The target was a MATH domain-containing protein from Panicum virgatum.

Target sequence: MAAAATAMTASSHRAAFVEGTRQFDIVGYSALKALGRRHSVTSGTFRVAGRDWVLVCRFDPAALSDVSLKLLAAAADSGSGVTATASFTIHDPTGGSKPMQIGNGEAESIIFTPSSSSCKQAVPDAFRKWEARYVRDDRLRICCTVRVLEIRLLCQTGRTS

Starting minibinder sequence: MIDRPDQEIENVTLAEALLVVERLRRVARARGIRNSRLEVTPDGVYYEDGLYRLYAPRGRLRLARSAAARR

This is the structural model for those sequences.
Amino acid sequence: MAAAATAMTASSHRAAFVEGTRQFDIVGYSALKALGRRHSVTSGTFRVAGRDWVLVCRFDPAALSDVSLKLLAAAADSGSGVTATASFTIHDPTGGSKPMQIGNGEAESIIFTPSSSSCKQAVPDAFRKWEARYVRDDRLRICCTVRVLEIRLLCQTGRTS
Amino acid sequence: MIDRPDQEIENVTLAEALLVVERLRRVARARGIRNSRLEVTPDGVYYEDGLYRLYAPRGRLRLARSAAARR
């Protein structure tokens, strides 16, 4: 007789990019430059794709030299890193000047871990020349767009949406 | 305190924190803001005016726009 229907157990996984954009205004810009030494300014924490991130802006010593994105540790287990891309722009808060790209634009996905990796991009020499067009009211506005790859298990036993 | 500050710098000495405060005060004065508060204790430096709020516990400096300065 006919064999019993084979029950198909299938896992489905959804790959999706979760994007977040963070604006970070470095305030008191002239006072920070007056420190006269290498230092890093760290943003407040922001959340993208259920993870916590910070921006780190390095000064060397009288000029912003690079911007980076760091992943913060989670309370969860886990072991694997977070695969993401990041891009950075310097913005004129008044809208008068075009945003200036930091680094060479399209960054490859990298694996971030809390212990070491960060996406670091050099600030172009043009910024030093045009600093007065971007620093307004003693503020420098940096925007970071983070795209995180998430792979989620949607359904294991044939469930449909 | 549950919020992370808007910006933070590590490895800041007391002298450096006070230098930053003086520069922030000059910016505020140039914009007509005269009232400020400065507290220096063994635990750190606190400064606030109508533009900026700064807290520099030992070895760190946290700087933000004052809530009154949002516009």

No experiments stand behind these structures or binding outcomes; all are computed predictions.

With L63R and R65K introduced into the starting binder, the predicted verdict for binding was severe impairment. Binder L63 and R65 had both rested against target V27, with R65 close to the like-charged target R139. The mutant could not be placed reliably on the target. Adding positive charge beside a hydrophobic contact may have been the cause, and the starting design remained the incumbent.

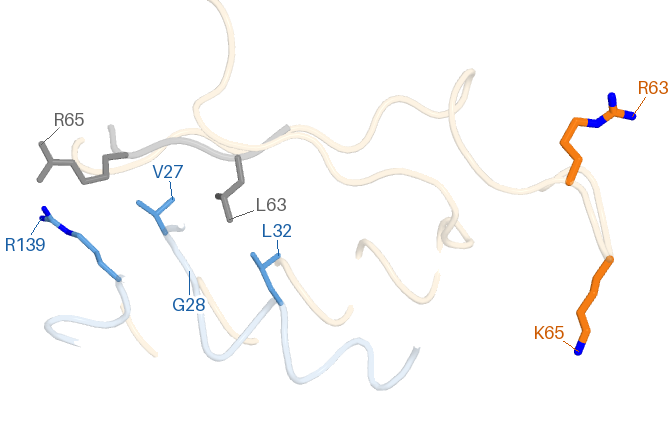
R65K and L63R overlaid on the earlier pose, with old side chains gray, new ones orange, and target V27, G28, L32 and R139 blue. Throughout, dashed lines are the polar contacts of just the one model drawn; the text goes by what most predictions agree on, which may be fewer bonds.

After D6S, N11D and R65E, the binder was predicted to bind tighter, and this mutant became the incumbent. Binder E65 still touched target V27 and now formed a salt bridge with target R139. Binder D11 kept the backbone hydrogen bond to target R37, while S6 lost the one D6 had made with target G44. Turning repulsion into attraction at position 65 was the most plausible source of the gain, though it was not tested alone.

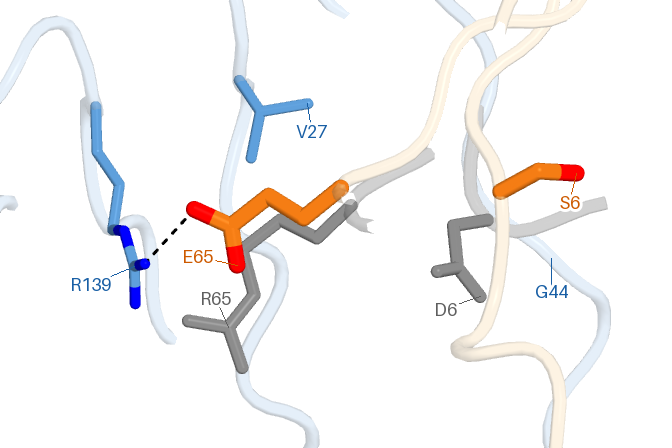
D6S and R65E with target V27, G44 and R139.

In a word, the prediction for I9H, E16D and R31N was worse, and by a wide margin. Binder I9 had nestled against target L32, H39 and V41, while E16 lay on target L35 and paired with target R37. Binder R31 had only grazed the target. No dependable pose emerged, perhaps because the more polar histidine suited the largely hydrophobic site around position 9 poorly.

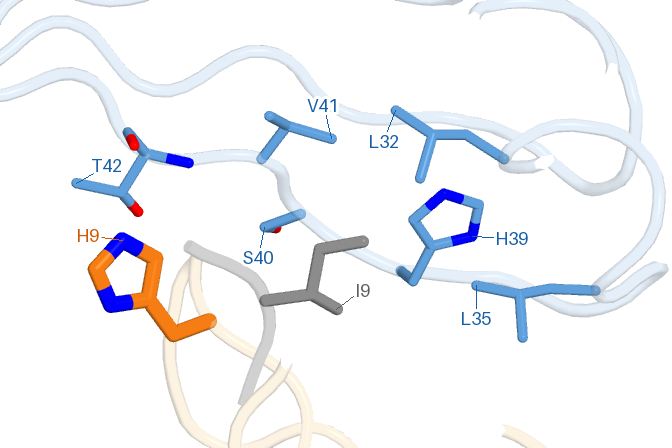
I9H overlaid on the earlier pose, among target L32, L35, H39 and V41.

For the I9F, L19I, E65P and R70Q mutant, predicted affinity declined sharply, and the binding mode became uncertain. Binder L19 and R70 had made little or no contact, so suspicion fell on the other mutations. Phenylalanine may have been too bulky beside target L32 and V41, while proline removed the charge that paired with target R139 and could have distorted its own strand.

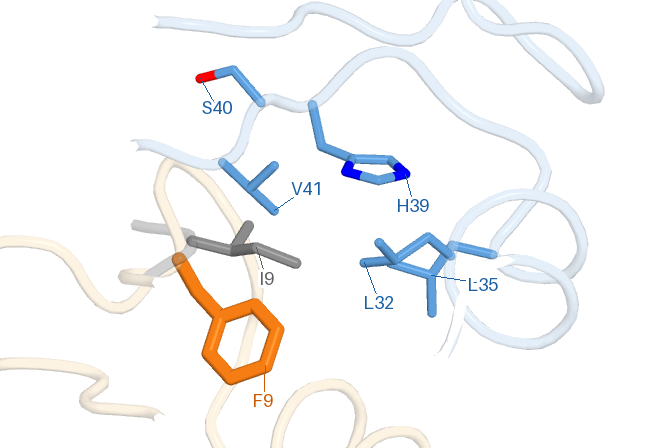
I9F beside target L32, L35, H39 and V41.

Here Q7F and A64F kept predicted binding about steady, and neither was carried forward. Binder Q7 had touched target F24, I26 and V41 and hydrogen-bonded to the backbone of target V27. Phenylalanine gave up that bond but extended the packing to target V27 and L32, possibly an even trade. Binder F64 made no lasting contact, and binder L63 slipped off target L32.

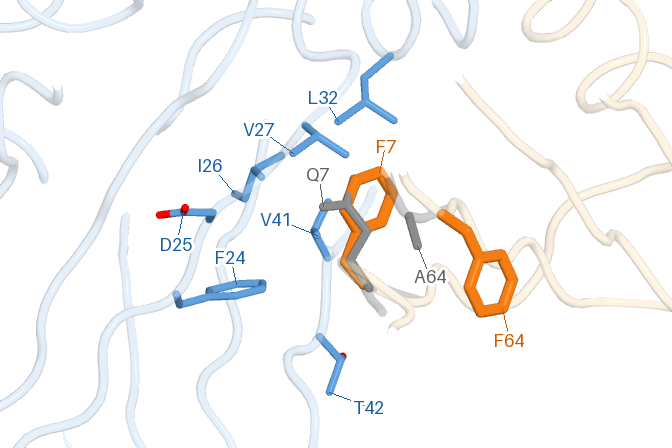
Q7F and A64F with target F24, I26, V27, L32 and V41.

When L24W and Y52M were introduced, the computed verdict was a large impairment. Binder L24 had sat against target A31, and binder Y52 against target G28. Such small residues allow a close approach that tryptophan could have obstructed, and methionine lacks tyrosine's flat ring. With no trustworthy pose for the mutant, both explanations remained conjecture.

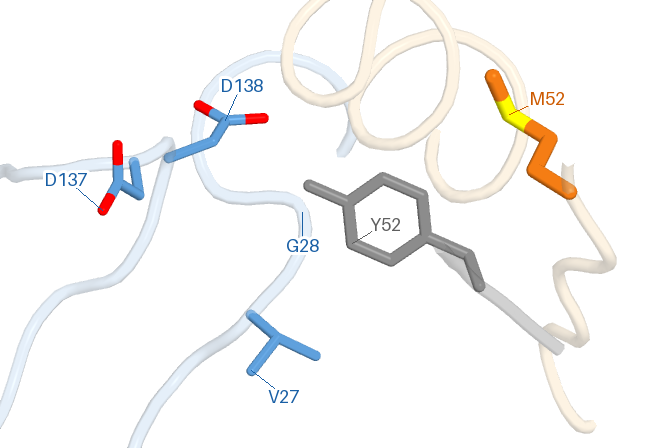
Y52M overlaid on the earlier pose, near target V27, G28, D137 and D138.

After V20F and R23A, the binder was expected to bind tighter, and both mutations were kept. Binder V20 had reached only target L35, whereas F20 spanned A31, L32 and L35 on the target helix. Binder A23 largely gave up arginine's contact with target A31. Neighboring contacts shifted too: binder V27 met target D137, and binder Y52 moved from target G28 to target V27. The aromatic ring probably covered the hydrophobic patch better, perhaps with alanine making room.

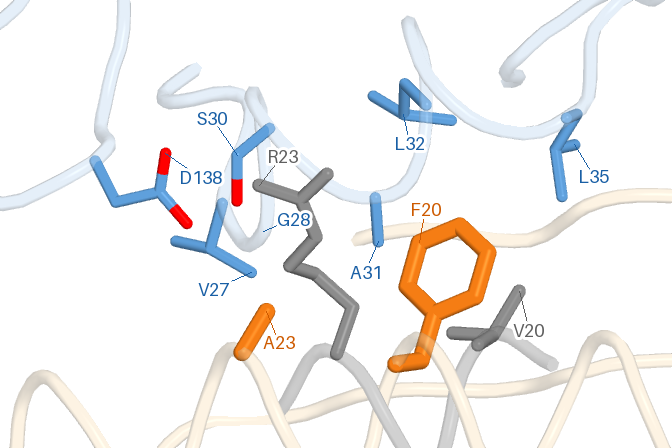
V20F and R23A facing target A31, L32 and L35.

The one-word summary of the prediction for D11N and V27T was worse. Binder position 11 kept its backbone hydrogen bond to target R37. Binder V27 had leaned on target D137, whereas threonine hydrogen-bonded to target S30. That bond may not have repaid the cost of stripping water from a hydroxyl group, although the contacts did not settle which mutation was responsible.

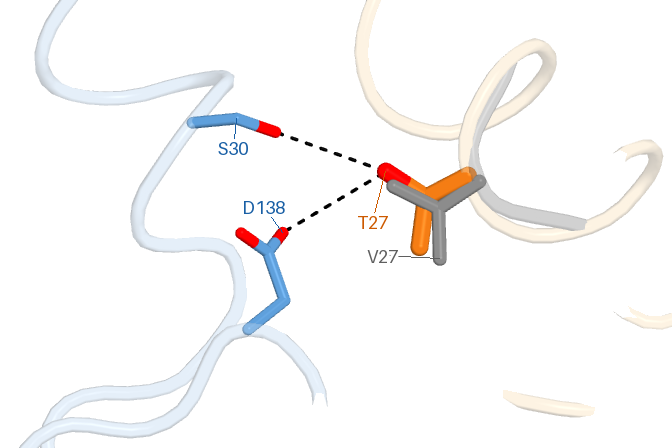
Binder V27T near target S30 and D138, with the old binder overlaid on the new pose.

For the P5N, Q7M and A23Y mutant, modelled affinity fell steeply. Binder M7 packed broadly among target F24, I26, V27, L32 and V41 but could not make glutamine's hydrogen bond to the target backbone. Binder Y23 reached target A31, N5 only brushed the surface, and binder V27 lost target D137. The missing bond, crowding at position 23 or a looser loop without proline could each have contributed.

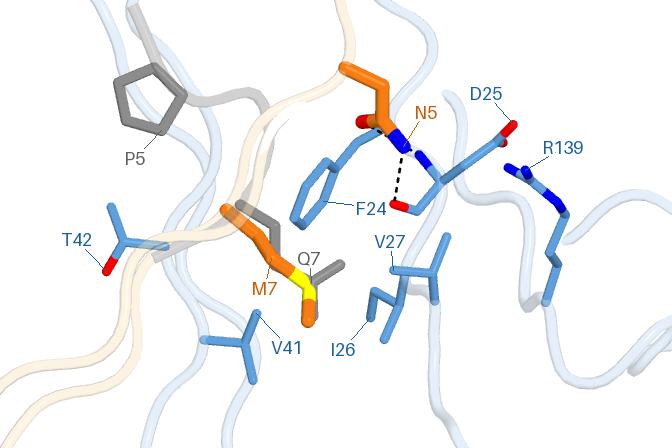
Q7M and P5N with target F24, D25, I26, V27, V41 and R139.

Here D11P and L19R lowered predicted binding greatly. Binder P11 retained the backbone bond to target R37, and R19, replacing a leucine that had scarcely made contact, hydrogen-bonded to the backbone of target A34 and L35. However, binder S6 lost a backbone bond with target G44 that was present in the incumbent, and binder V27 left target D137. The new polar contacts may have come at the expense of strand pairing.

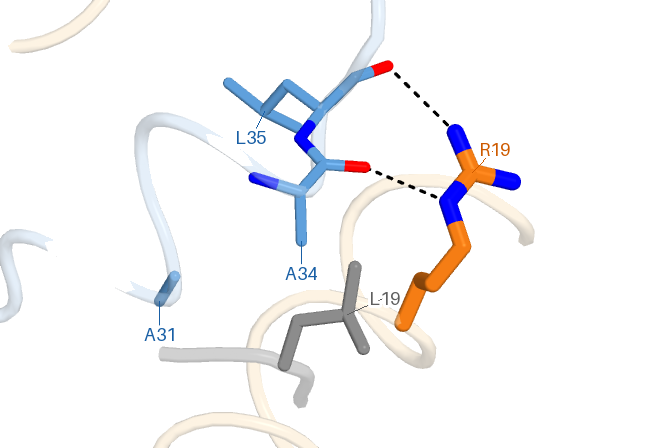
L19R beside target A31, A34 and L35.

With S6D and E65I introduced, the predicted verdict was improvement, giving a new incumbent. Binder position 6 paired with the backbone of target G44 both before and after. By this stage binder E65 no longer held any steady contact, and isoleucine, hydrophobic and well suited to strands, settled against target V27. Binder A69 also gained a backbone hydrogen bond to target R139. Replacing an idle charge with packing plausibly helped, though a contribution from D6 could not be excluded.

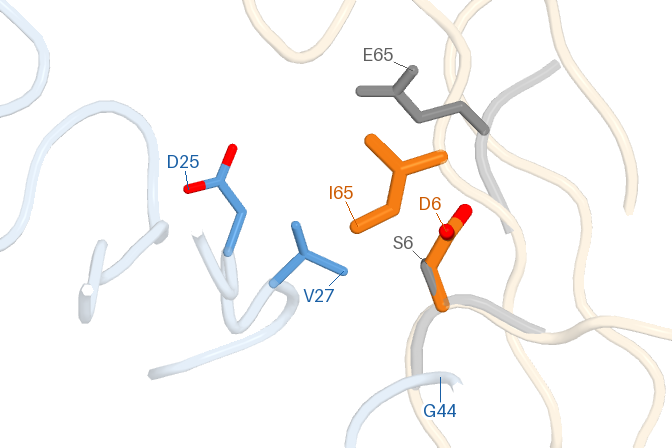
S6D and E65I with target D25, V27 and G44.

After D11N, L14R, S36G and L63V, the binder was predicted to bind more tightly, and all four were carried forward. The contacts did not explain the gain. Binder N11 kept the backbone bond to target R37, positions 14 and 36 had no steady contact before or after, and V63 touched target V27 less than leucine had.

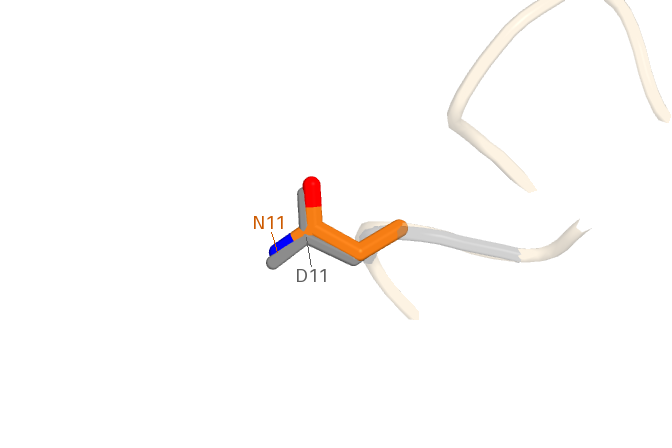
D11N, with no target residue near enough to be drawn.

Summed up briefly, the prediction for E10K and E16H was much worse. Binder E10 had only skimmed target R37 and S40, but E16 had formed a salt bridge with that arginine and lain against target L35. No reliable pose was found. Removing both acids near target R37, and making one a lysine, probably spoiled the charge match.

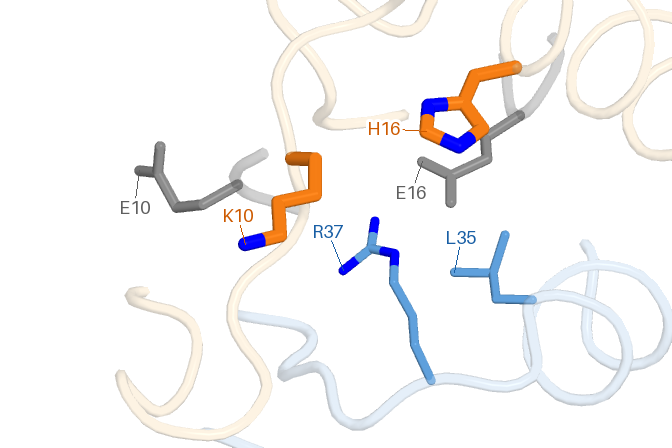
E16H and E10K overlaid on the earlier pose, near target L35 and R37.

For the Q7Y and F20V mutant, computed affinity declined heavily. Binder Y7 kept a hydrogen bond to the backbone of target V27 and packed more widely than glutamine, but V20 retained only target L35, giving up A31 and L32. Binder D6 also lost its pairing with target G44, and binder I9 lost target L32. The smaller residue at 20 likely uncovered the helical patch, while tyrosine may have displaced the binder strand.

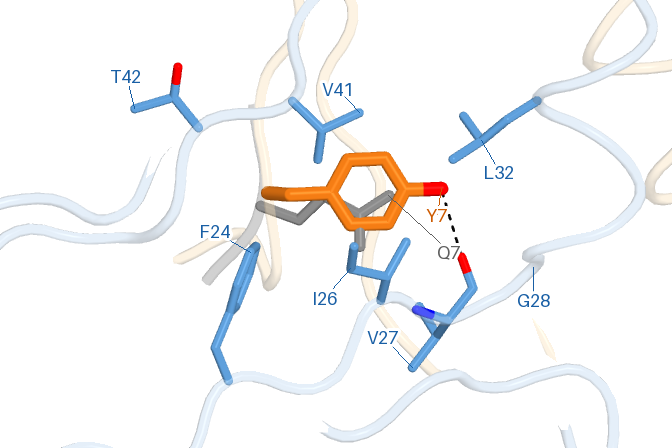
Q7Y among target F24, I26, V27, L32 and V41.

Here E16D and A23S left predicted binding about the same, so the incumbent stayed. Binder D16, though shorter, preserved both the contact with target L35 and the salt bridge with target R37, suggesting that either acid could serve. Binder S23 added a hydrogen bond to target D138 without an evident net benefit.

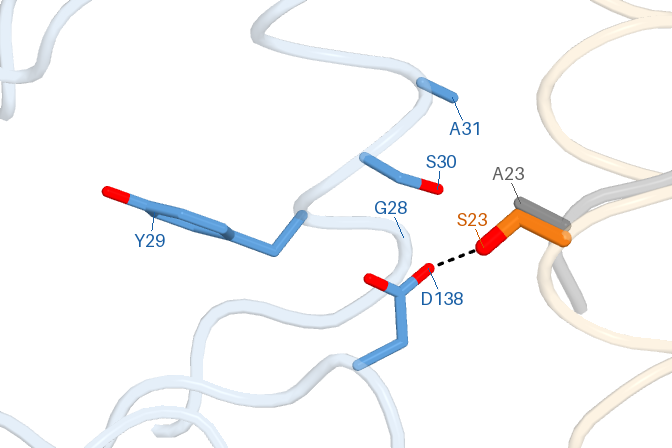
A23S near target G28, S30, A31 and D138.

Once E8Q, L24R and V27K were introduced, the modelled verdict was major impairment. Binder Q8 maintained backbone pairing with target T42. Binder R24 lost leucine's contact with target V27, binder position 27 shifted from target D137 to D138, and binder R70 lost its salt bridge with target D25. Long, charged side chains seemed poor substitutes on this hydrophobic face of the binder helix.

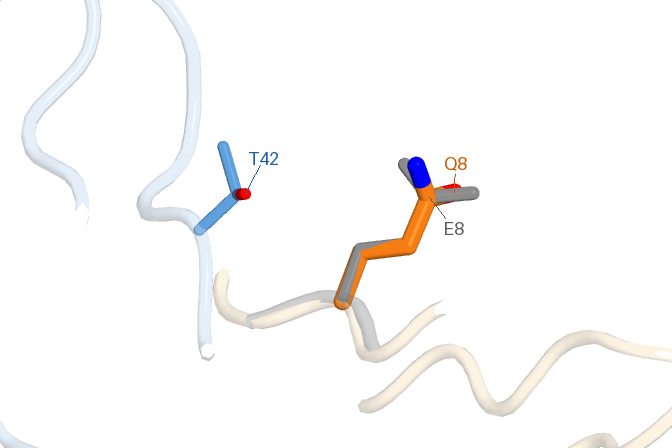
E8Q beside target T42.

After V12F and E16P, the binder was expected to bind far more loosely, and its placement became uncertain. Binder V12 had hardly touched target R37, so its contacts offered little guidance. Proline removed the acid that paired with that arginine and, lacking a backbone amide hydrogen, may also have disturbed the binder helix.

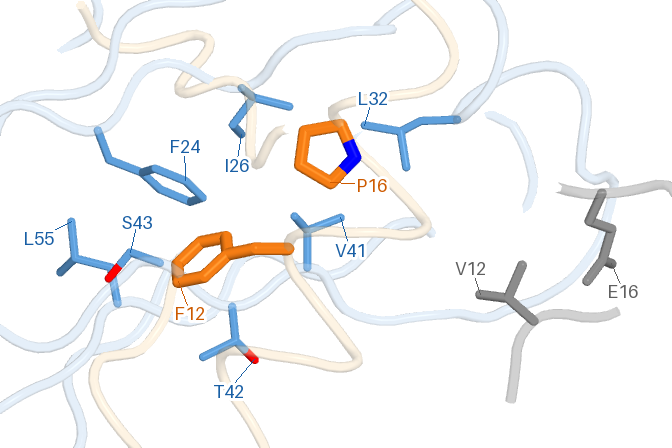
V12F and E16P overlaid on the earlier pose, with target F24, I26, L32 and V41.

Put briefly, E8D and Y52W were predicted to be far worse. Binder E8 had paired with target T42 through its backbone, and binder Y52 had rested on target V27. The mutant yielded no convincing pose. Aspartate favors strands less than glutamate does, and tryptophan may have been too large for tyrosine's place, but the two effects could not be separated.

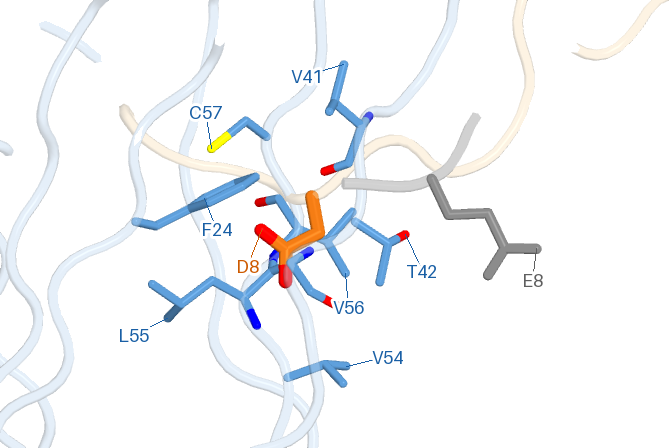
E8D overlaid on the earlier pose, near target F24, V41, T42 and S43.

For the E16D and F20A mutant, predicted affinity dropped sharply, with no well-defined binding mode. Because E16D had been tolerated alongside A23S, F20A was the likelier cause. Alanine's methyl group could hardly replace a ring that had covered target A31, L32 and L35.

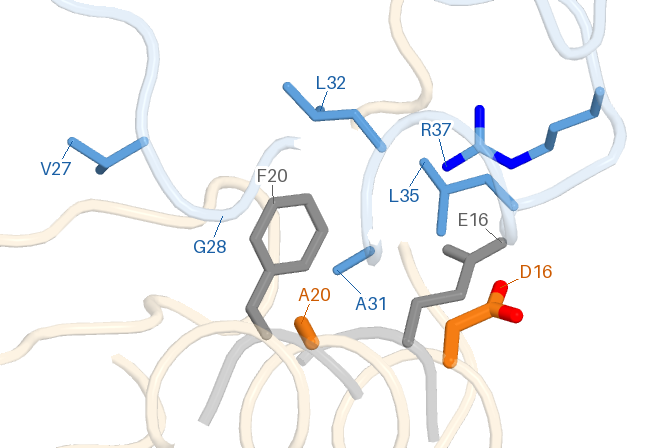
F20A and E16D overlaid on the earlier pose, facing target A31, L32, L35 and R37.

The best design overall was the incumbent established by D11N, L14R, S36G and L63V. It had a confidently modelled interface and was predicted to bind far better than the start. With positions 6 and 11 back at their original residues, its net mutations were L14R, V20F, R23A, S36G, L63V and R65I.

Final sequence: MIDRPDQEIENVTRAEALLFVEALRRVARARGIRNGRLEVTPDGVYYEDGLYRLYAPRGRLRVAISAAARR

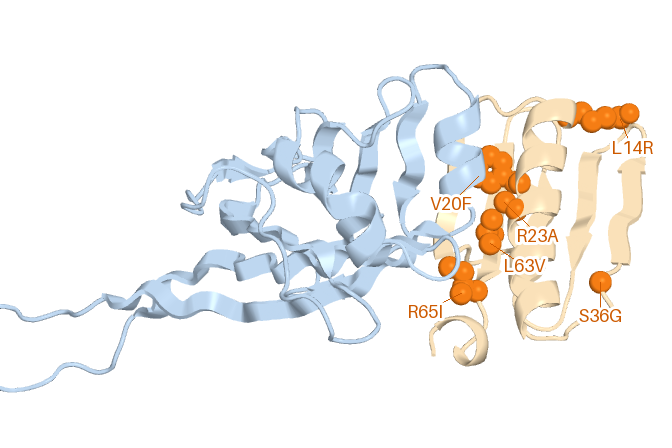
The final complex, with the target pale blue, the binder pale orange and side chains that differ from the start shown as orange spheres.

The predictions favored a binder that paired a strand with the target and covered the neighboring hydrophobic helix. Binder positions 6, 8 and 11 supplied backbone hydrogen bonds to target G44, T42 and R37. Between them, glutamine at 7 bonded to the backbone of target V27, although phenylalanine appeared tolerable, and isoleucine at 9 fitted against target L32 and V41. On the binder helix, the favored residues were phenylalanine at 20 over target A31, L32 and L35, an acid at 16 for target R37, a small residue at 23, and aliphatic residues at 24 and 27. Binder Y52 and I65 packed against target V27, while binder R31 and R70 formed salt bridges with target D137 and D25.

The changes to avoid were all inferred from mutants carrying several mutations. The predictions disfavored shrinking binder position 20, removing the acid at 16, placing histidine or phenylalanine at 9, putting bulky or charged residues at 24 or polar ones at 27, adding positive charge at 63, and introducing proline at 11, 16 or 65. Extra hydrogen bonds or broader packing brought no predicted gain in mutants that also lost the backbone pairing with target G44 together with a packing contact from the binder helix.